# Tuning a nanobody against a bacterial DUF5615 protein

The nanobody in this study covers a mixed surface of a bacterial DUF5615 domain-containing protein. A helix with charged, polar and small nonpolar side chains lies beside a largely hydrophobic strand and the short helix that ends the chain.

Target sequence: MIRLYLDEDLSTPLLLGLRARSIDVLSAVEANQLGRSDAEQLAFAAAQGRAICTGNRSDYARLHSEYLAASREHAGIVIASRYRSSVGNQVRALTRLDASLTEEDLRDQIVFLKAWL

Starting nanobody: QVQLVESGGGSVQAGGSLRLSCAASGSTFNIAVMGWYRQAPGKQRELVAAILSDGKTYYADFVKGRFTISRDNAKNTVYLQMNSLKPEDTAVYYCKAAQYSESGLLGWYTYWGQGTQVTVSS

Co-folded model of the target and the binder:
Amino acid sequence: MIRLYLDEDLSTPLLLGLRARSIDVLSAVEANQLGRSDAEQLAFAAAQGRAICTGNRSDYARLHSEYLAASREHAGIVIASRYRSSVGNQVRALTRLDASLTEEDLRDQIVFLKAWL
Amino acid sequence: QVQLVESGGGSVQAGGSLRLSCAASGSTFNIAVMGWYRQAPGKQRELVAAILSDGKTYYADFVKGRFTISRDNAKNTVYLQMNSLKPEDTAVYYCKAAQYSESGLLGWYTYWGQGTQVTVSS
């Protein structure tokens, strides 16, 4: 069962919907991480052993490439487009992802949530 | 599918130079990282150098300015210029490419070349 960390770009209804499905999720708001850079958010999520869920594709794709090149580890990155998916679709896709992938499958990986809709 | 073909390996005397090349072919979209690793007998494979698509480079500490990585994005080719070679640089050198794709169930794929032997004699 994967553990998630939602960055500040993602909504409170998503957080609540995931918890209603018994998915272990922490938000940037709850962790007092608002205003932190993308690099700081990824490092925080990695230290918590949580895959970060974010709408910021380009910054996190670049961070992932830098981690790989520097042999630095993270617990996974899930890219969730906030413009084209309802909260319900996001909850369903993350539920499928949690049912299909382990924490090991997500380690040092980037996943695009739209492929799971 | 991405195939990687290395070339430029061989034997040189200490102090010599070699230039390795690795060309990627196949479905070469979004090759985010290319790099070189090496493996000497009885040792684990180790990073030598990596280069991102925007040209940012990373080097292992043992390189100490002797090697230069570069990449030609139009040809999907990565190069390693190796100068001031030492016997301890003797190893099989492997090309690595990392590709990301938004359409797969996983977004990150890694490919390796078959390796090219570099031998540095004293």

Residues are numbered sequentially along each chain, without an antibody numbering scheme. At the start, the binder's CDR1 and CDR2 loops face the target helix running from Arg57 to Ala70, while CDR3 reaches along target Gln109 to Trp116 and back to that helix.

Every structure here, and every gain, loss or lack of change in binding, is estimated by computation rather than measured. Each variant alters the nanobody and is compared with the baseline, the best design so far.

## 1. Y58L

Y58L, in CDR2, is predicted to diminish binding. The binder's tyrosine rests on target Ala69, and leucine touches both Ala69 and Ala70, while binder Leu52 loses contact with target Arg62. These contacts do not clearly explain the decline, though a flat ring may cover the alanine-rich surface better than a branched chain.

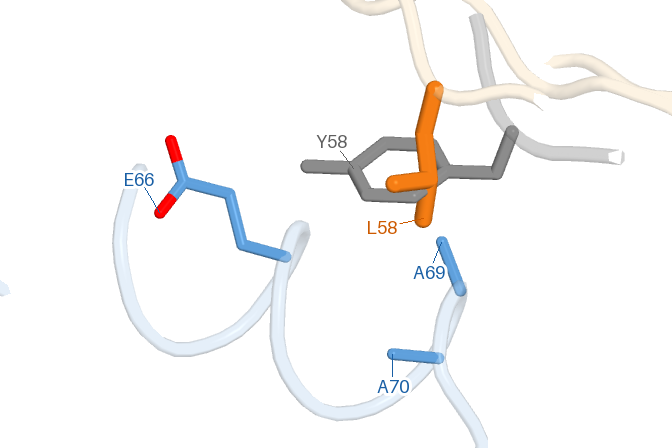
Y58L near target Glu66, Ala69 and Ala70, with the old side chain in gray, the new one in orange and target residues in blue. Only one of the repeated predictions is pictured each time, with dashes for its possible hydrogen bonds; a bond that most other predictions lack is treated as absent in the text.

## 2. A50D/L52V/Y100F

With A50D/L52V/Y100F, predicted binding diminishes sharply. No reliable complex emerges, so only the old contacts offer clues. Binder Ala50 lies against target Ala69, Leu52 against target Arg62 and Ser65, and Tyr100 against target Phe112. Placing a carboxylate beside an alanine methyl group may be costly, but the changes cannot be judged separately.

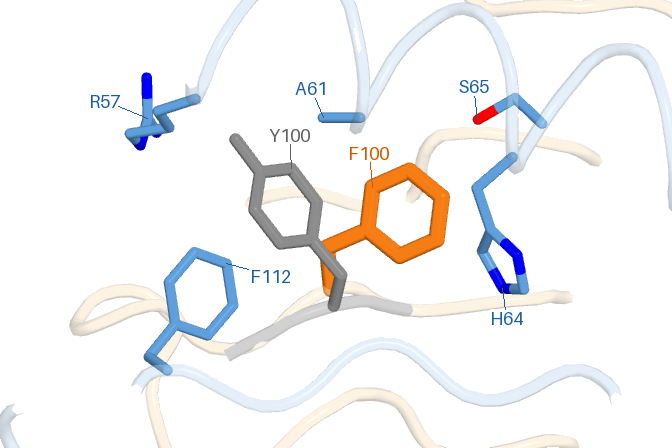
Y100F overlaid on the baseline pose, near target Ala61, His64, Ser65 and Phe112.

## 3. L52I

L52I is predicted to leave binding essentially unchanged. The binder's isoleucine keeps leucine's contact with target Ser65 but not with Arg62, and binder Lys56 no longer sits close to that like-charged arginine. The two hydrophobic isomers seem interchangeable here, so the baseline retains leucine.

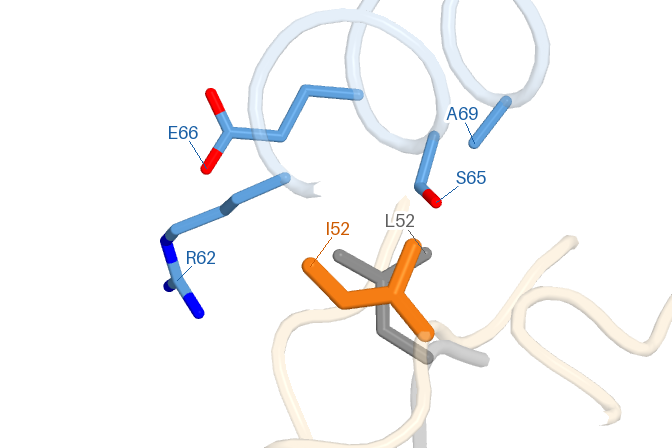
L52I beside target Arg62, Ser65, Glu66 and Ala69.

## 4. A32D

The CDR1 change A32D is predicted to boost binding. The binder's alanine only grazes target Ser65, whereas aspartate hydrogen-bonds to it. Binder Val33 also gains contact with target Ala69, while Leu52 loses target Arg62. A carboxylate is a good acceptor for a serine hydroxyl, which probably explains the gain. Asp32 joins the baseline.

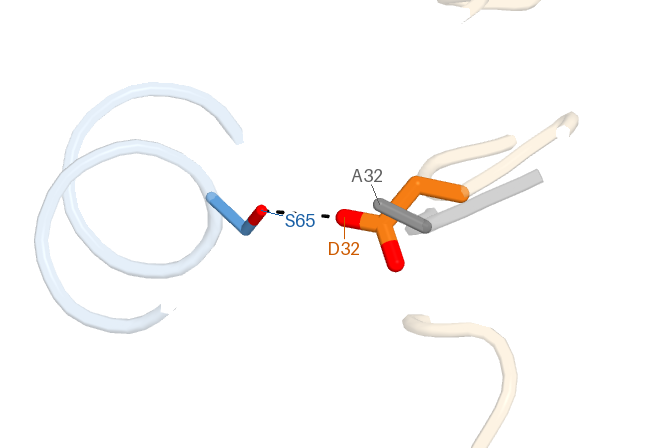
A32D next to target Ser65.

## 5. D32Q/L52S/S101T

D32Q/L52S/S101T is predicted to diminish binding greatly, and its placement on the target is uncertain. Binder Asp32 and Leu52 both meet target Ser65 in the baseline, so a longer, neutral glutamine and a small serine may disturb the same spot together. Binder Ser101 only brushes target Phe112.

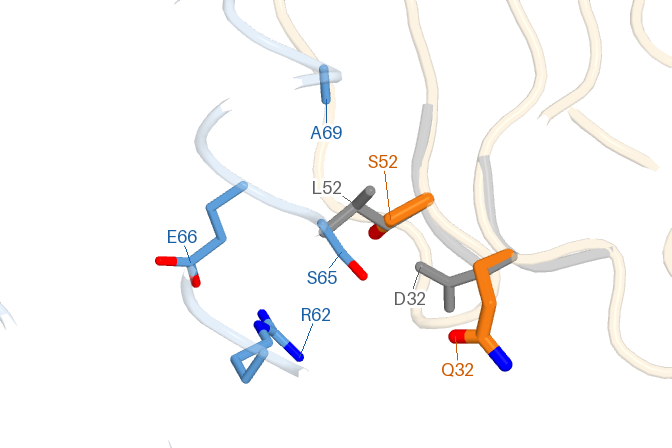
L52S and D32Q on the baseline pose, with target Arg62, Ser65, Glu66 and Ala69.

## 6. K56E/G104D/L105F

A steep drop in binding is predicted for K56E/G104D/L105F. No dependable pose is found. Binder Lys56 lies near target Arg62 but also forms a salt bridge with Glu66, so reversing its charge could trade one repulsion for another. In CDR3, larger residues replace Gly104, which skims target Ala115, and Leu105, which meets target Trp116 through packing and a backbone hydrogen bond.

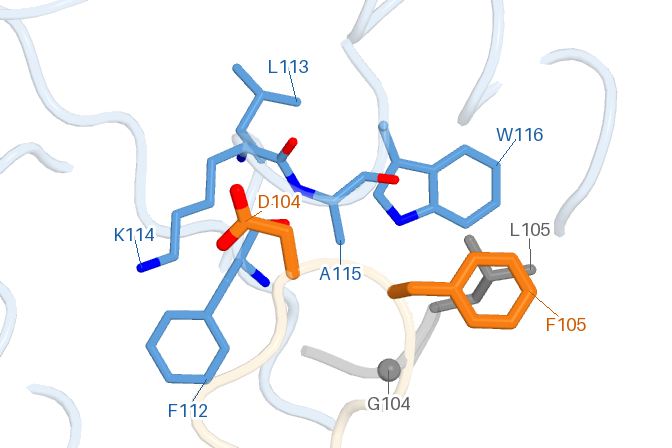
L105F and G104D on the baseline pose, near target Lys114, Ala115 and Trp116.

## 7. Y100G/E102K/G104A

Y100G/E102K/G104A strongly diminishes predicted binding, leaving the arrangement of the complex unresolved. Binder Glu102 bridges to target Arg57 and Lys114, and lysine would put another positive charge between them. Glycine also removes the binder's Tyr100 ring from target Ala61 and Phe112. Either could matter, as could the methyl added at position 104.

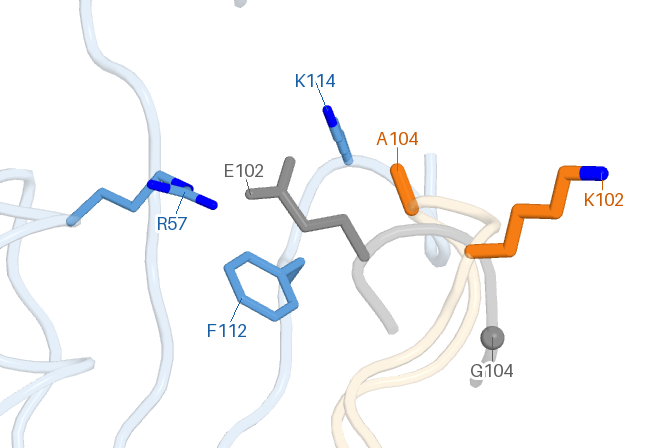
E102K and G104A on the baseline pose, with target Arg57, Phe112 and Lys114.

## 8. D54S/E102D/L106I

The variant D54S/E102D/L106I is predicted to diminish binding. Binder Ser54 loses aspartate's salt bridge to target Arg62, and Ile106 keeps leucine's contact with target Gln109 but not Leu101. The binder's shorter Asp102 still pairs with target Arg57 and Lys114.

Binder Tyr37 gains a hydrogen bond to target Ser71, and Lys56 is no longer near target Arg62. The lost salt bridge and hydrophobic contact plausibly outweigh these benefits.

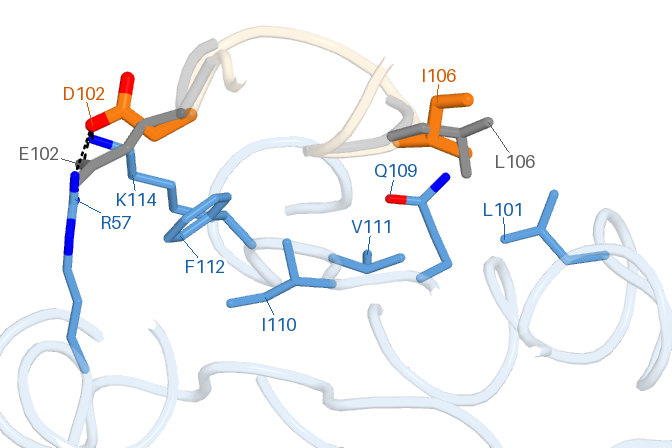
E102D and L106I among target Arg57, Leu101, Gln109, Phe112 and Lys114.

## 9. Y58L/Y100F/L106G

Predicted binding falls steeply with Y58L/Y100F/L106G. The model cannot place this variant with confidence. In the baseline, binder Tyr58 covers target Glu66, Ala69 and Ala70, and its replacement by leucine was already unfavorable alone. Glycine strips away the binder side chain touching target Leu101 and Gln109, probably adding to the cost, while Phe100 keeps a ring but lacks the hydroxyl.

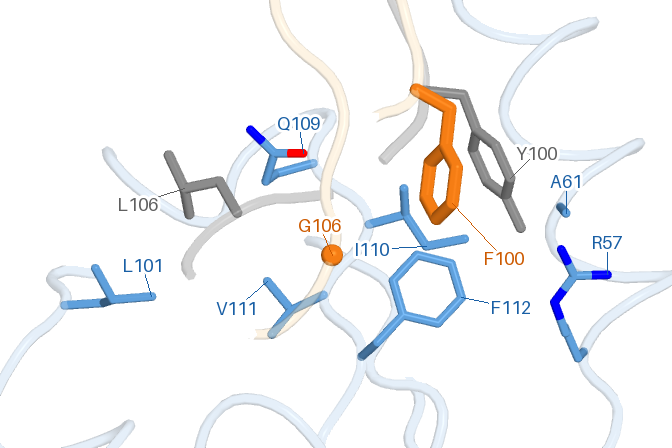
Y100F and L106G on the baseline pose, near target Ala61, Leu101, Gln109 and Phe112.

## 10. A50L/E102G/W108Q

A50L/E102G/W108Q is predicted to diminish binding severely, and it yields no trustworthy complex. Binder Trp108 spans target His64, Ser65, Leu68 and Ile110, a surface that a smaller, polar glutamine is unlikely to fill. The variant also removes the binder's Glu102 salt bridges and may crowd target Ala69 with its new leucine.

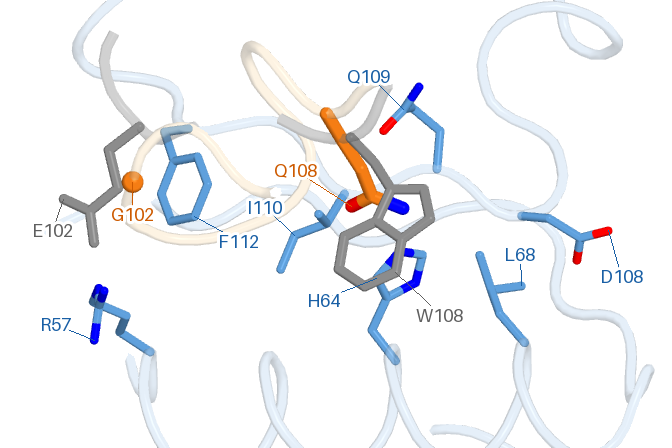
W108Q and E102G on the baseline pose, with target Arg57, His64, Leu68 and Ile110.

## 11. D54M/S103L/G107R

For D54M/S103L/G107R, predicted binding is greatly diminished and the pose is unclear. Binder Gly107 forms a main-chain hydrogen bond with target Ile110, a close approach that may leave no room for arginine. Methionine cannot reproduce the binder's Asp54 salt bridge with target Arg62. The replaced Ser103 has only a glancing contact with target Ala115.

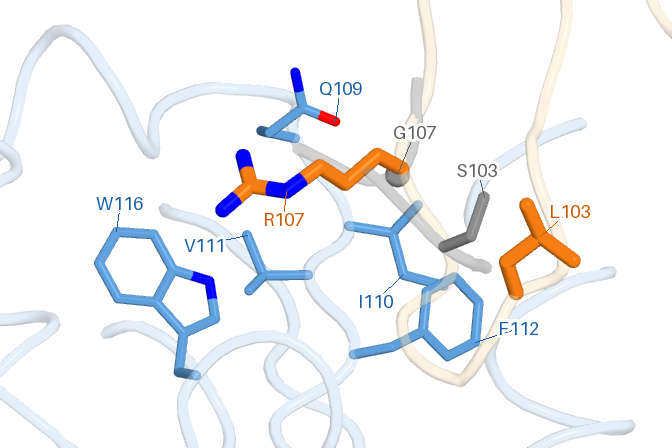
G107R and S103L on the baseline pose, along target Gln109 to Phe112 and Trp116.

## 12. D32F/D54S/S103G

D32F/D54S/S103G brings a large predicted loss of binding. Without a credible complex, the explanation is tentative. The binder gives up the aspartates that pair with target Ser65 and Arg62, possibly loosening its hold on the helix, and glycine may make CDR3 more flexible.

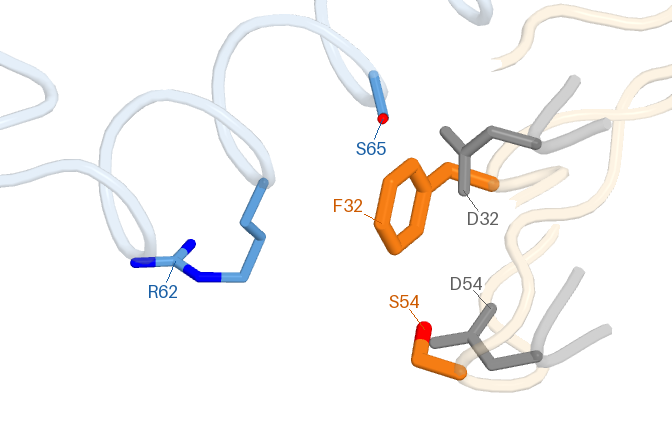
D32F and D54S with target Arg62 and Ser65.

## 13. D32G/Y58D/L106E

D32G/Y58D/L106E is predicted to diminish binding drastically, with no well-defined docking. Glycine removes the binder side chain that hydrogen-bonds to target Ser65. The new acids replace binder Tyr58, beside target Glu66, and Leu106, against target Leu101. They risk charge repulsion at the first site and burial of a charge at the second.

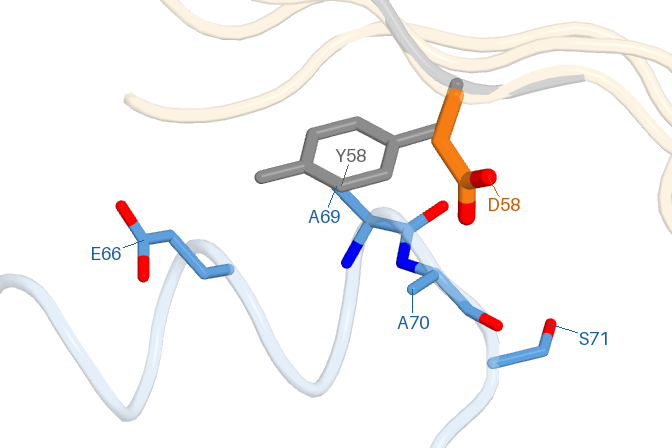
Y58D on the baseline pose, near target Glu66, Ala69, Ala70 and Ser71.

## 14. Y100S/E102G/L106H

Under Y100S/E102G/L106H, expected binding drops sharply, and no convincing pose remains. Binder Tyr100 and Glu102 both lie against target Phe112, so shrinking them would uncover that ring and remove the glutamate's salt bridges. Histidine is also a more polar partner for target Leu101. These effects may compound one another.

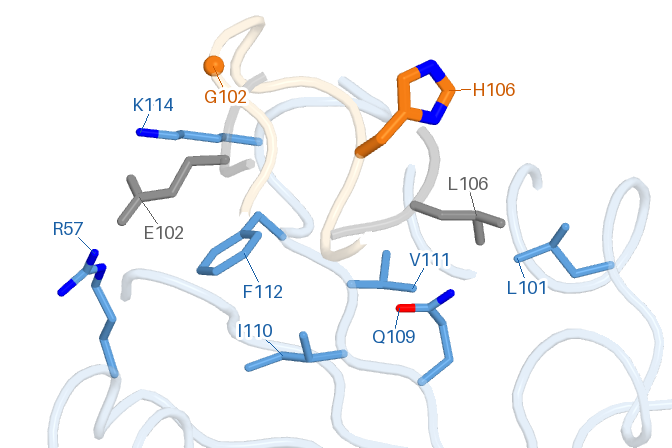
L106H and E102G on the baseline pose, with target Arg57, Leu101, Gln109 and Lys114.

## 15. F29S/L52I/L105I

F29S/L52I/L105I is predicted to boost binding. Binder position 29 has no persistent target contact before or after. Ile52 extends leucine's contact with target Ser65 to Glu66 and Ala69, and Ile105 preserves the packing and backbone hydrogen bond with target Trp116.

Binder Tyr100 now touches target His64 and hydrogen-bonds to Ser65 and the backbone of Ala61. Meanwhile, binder Glu102 loses packing against target Arg57, and Trp108 against target Ser65. A better fit on the helix may explain the gain, but no single change earns the credit, and L52I alone was neutral earlier. All three enter the baseline.

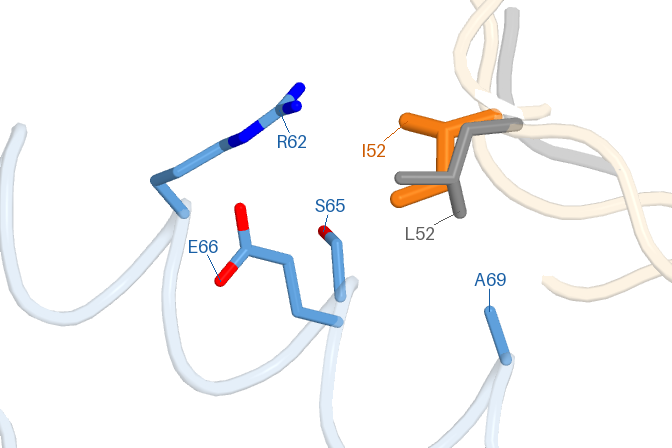
L52I facing target Arg62, Ser65, Glu66 and Ala69.

## 16. T57A

Little difference in binding is predicted for T57A. Neither threonine nor alanine at this CDR2 position makes a lasting target contact, which fits the neutral result. The baseline keeps Thr57.

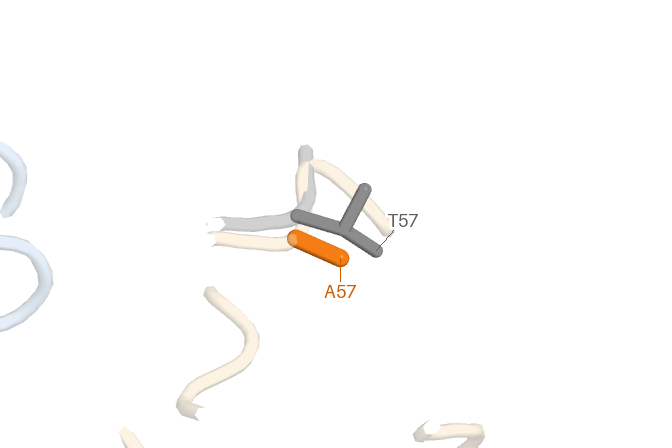
T57A, with no target residue close enough to be drawn.

## 17. V33T

V33T, in CDR1, is predicted to diminish binding. The binder's valine sits against target Ser65 and Ala69, whereas threonine only grazes them. Binder Lys56 is no longer close to target Arg62, but this does not offset the loss. Threonine resembles valine in shape, with a hydroxyl replacing a methyl, so the site appears to prefer a nonpolar surface.

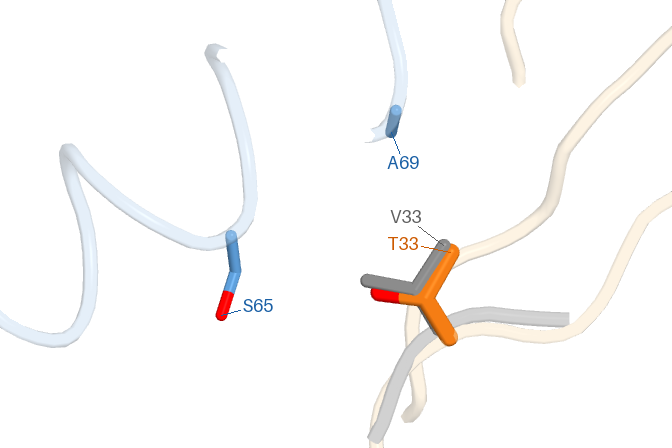
V33T beside target Ser65 and Ala69.

## 18. D32W/S101G/G107K

Binding is predicted to diminish greatly with D32W/S101G/G107K, and the complex cannot be modelled reliably. A bulky indole replaces the binder's acceptor for target Ser65, and lysine adds a long side chain where binder Gly107 meets the backbone of target Ile110. Either may obstruct the fit, while removing Ser101's side chain, near target Phe112, may loosen the loop.

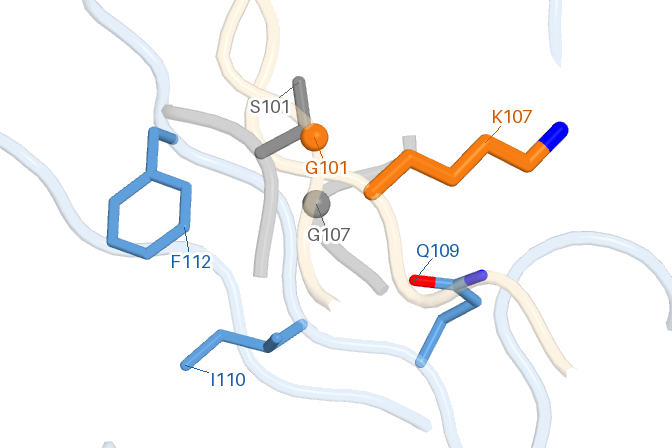
G107K and S101G on the baseline pose, near target Gln109, Ile110 and Phe112.

## What the target asks of a binder

The best design is variant 15, which carries F29S/A32D/L52I/L105I. It has a confidently modelled interface and is predicted to bind far better than the starting nanobody.

Final sequence: QVQLVESGGGSVQAGGSLRLSCAASGSTSNIDVMGWYRQAPGKQRELVAAIISDGKTYYADFVKGRFTISRDNAKNTVYLQMNSLKPEDTAVYYCKAAQYSESGILGWYTYWGQGTQVTVSS

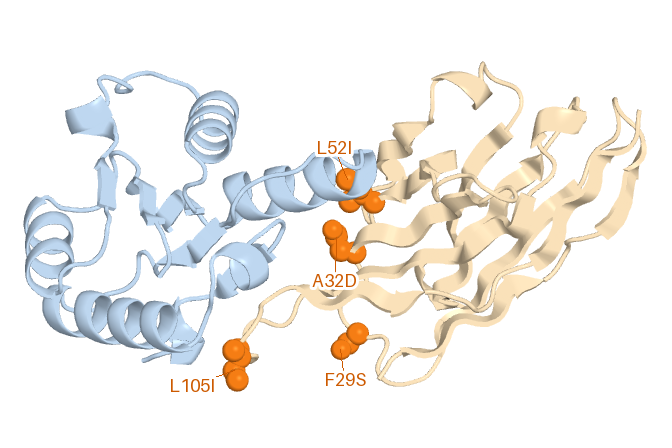
The final complex, with the target in pale blue, the binder in pale orange and side chains that differ from the start as orange spheres.

Along the target helix, the predictions favor a small hydrogen-bond acceptor, binder Asp32, facing target Ser65, with nonpolar side chains around target Ala69. Single changes support aspartate over alanine at binder position 32, valine over threonine at 33 and tyrosine over leucine at 58. Either leucine or isoleucine suits 52. Binder Asp54 and Lys56 complement target Arg62 and Glu66, and framework Tyr37 and Leu47 reach target Ser71 and Ala70.

In CDR3, the favored design sets the binder's aromatic Tyr100 and Trp108 against target His64 and Ile110, and the acidic Glu102 between target Arg57 and Lys114. Aliphatic binder residues at 105 and 106 meet target Trp116 and Leu101, while Gly107 allows backbone pairing with the strand. The evidence here is less direct, because these positions were only changed in combination.

Overall, the predictions argue against shrinking the aromatic side chains, removing or reversing paired charges, putting polar groups on nonpolar contacts, and adding bulk where the backbones meet.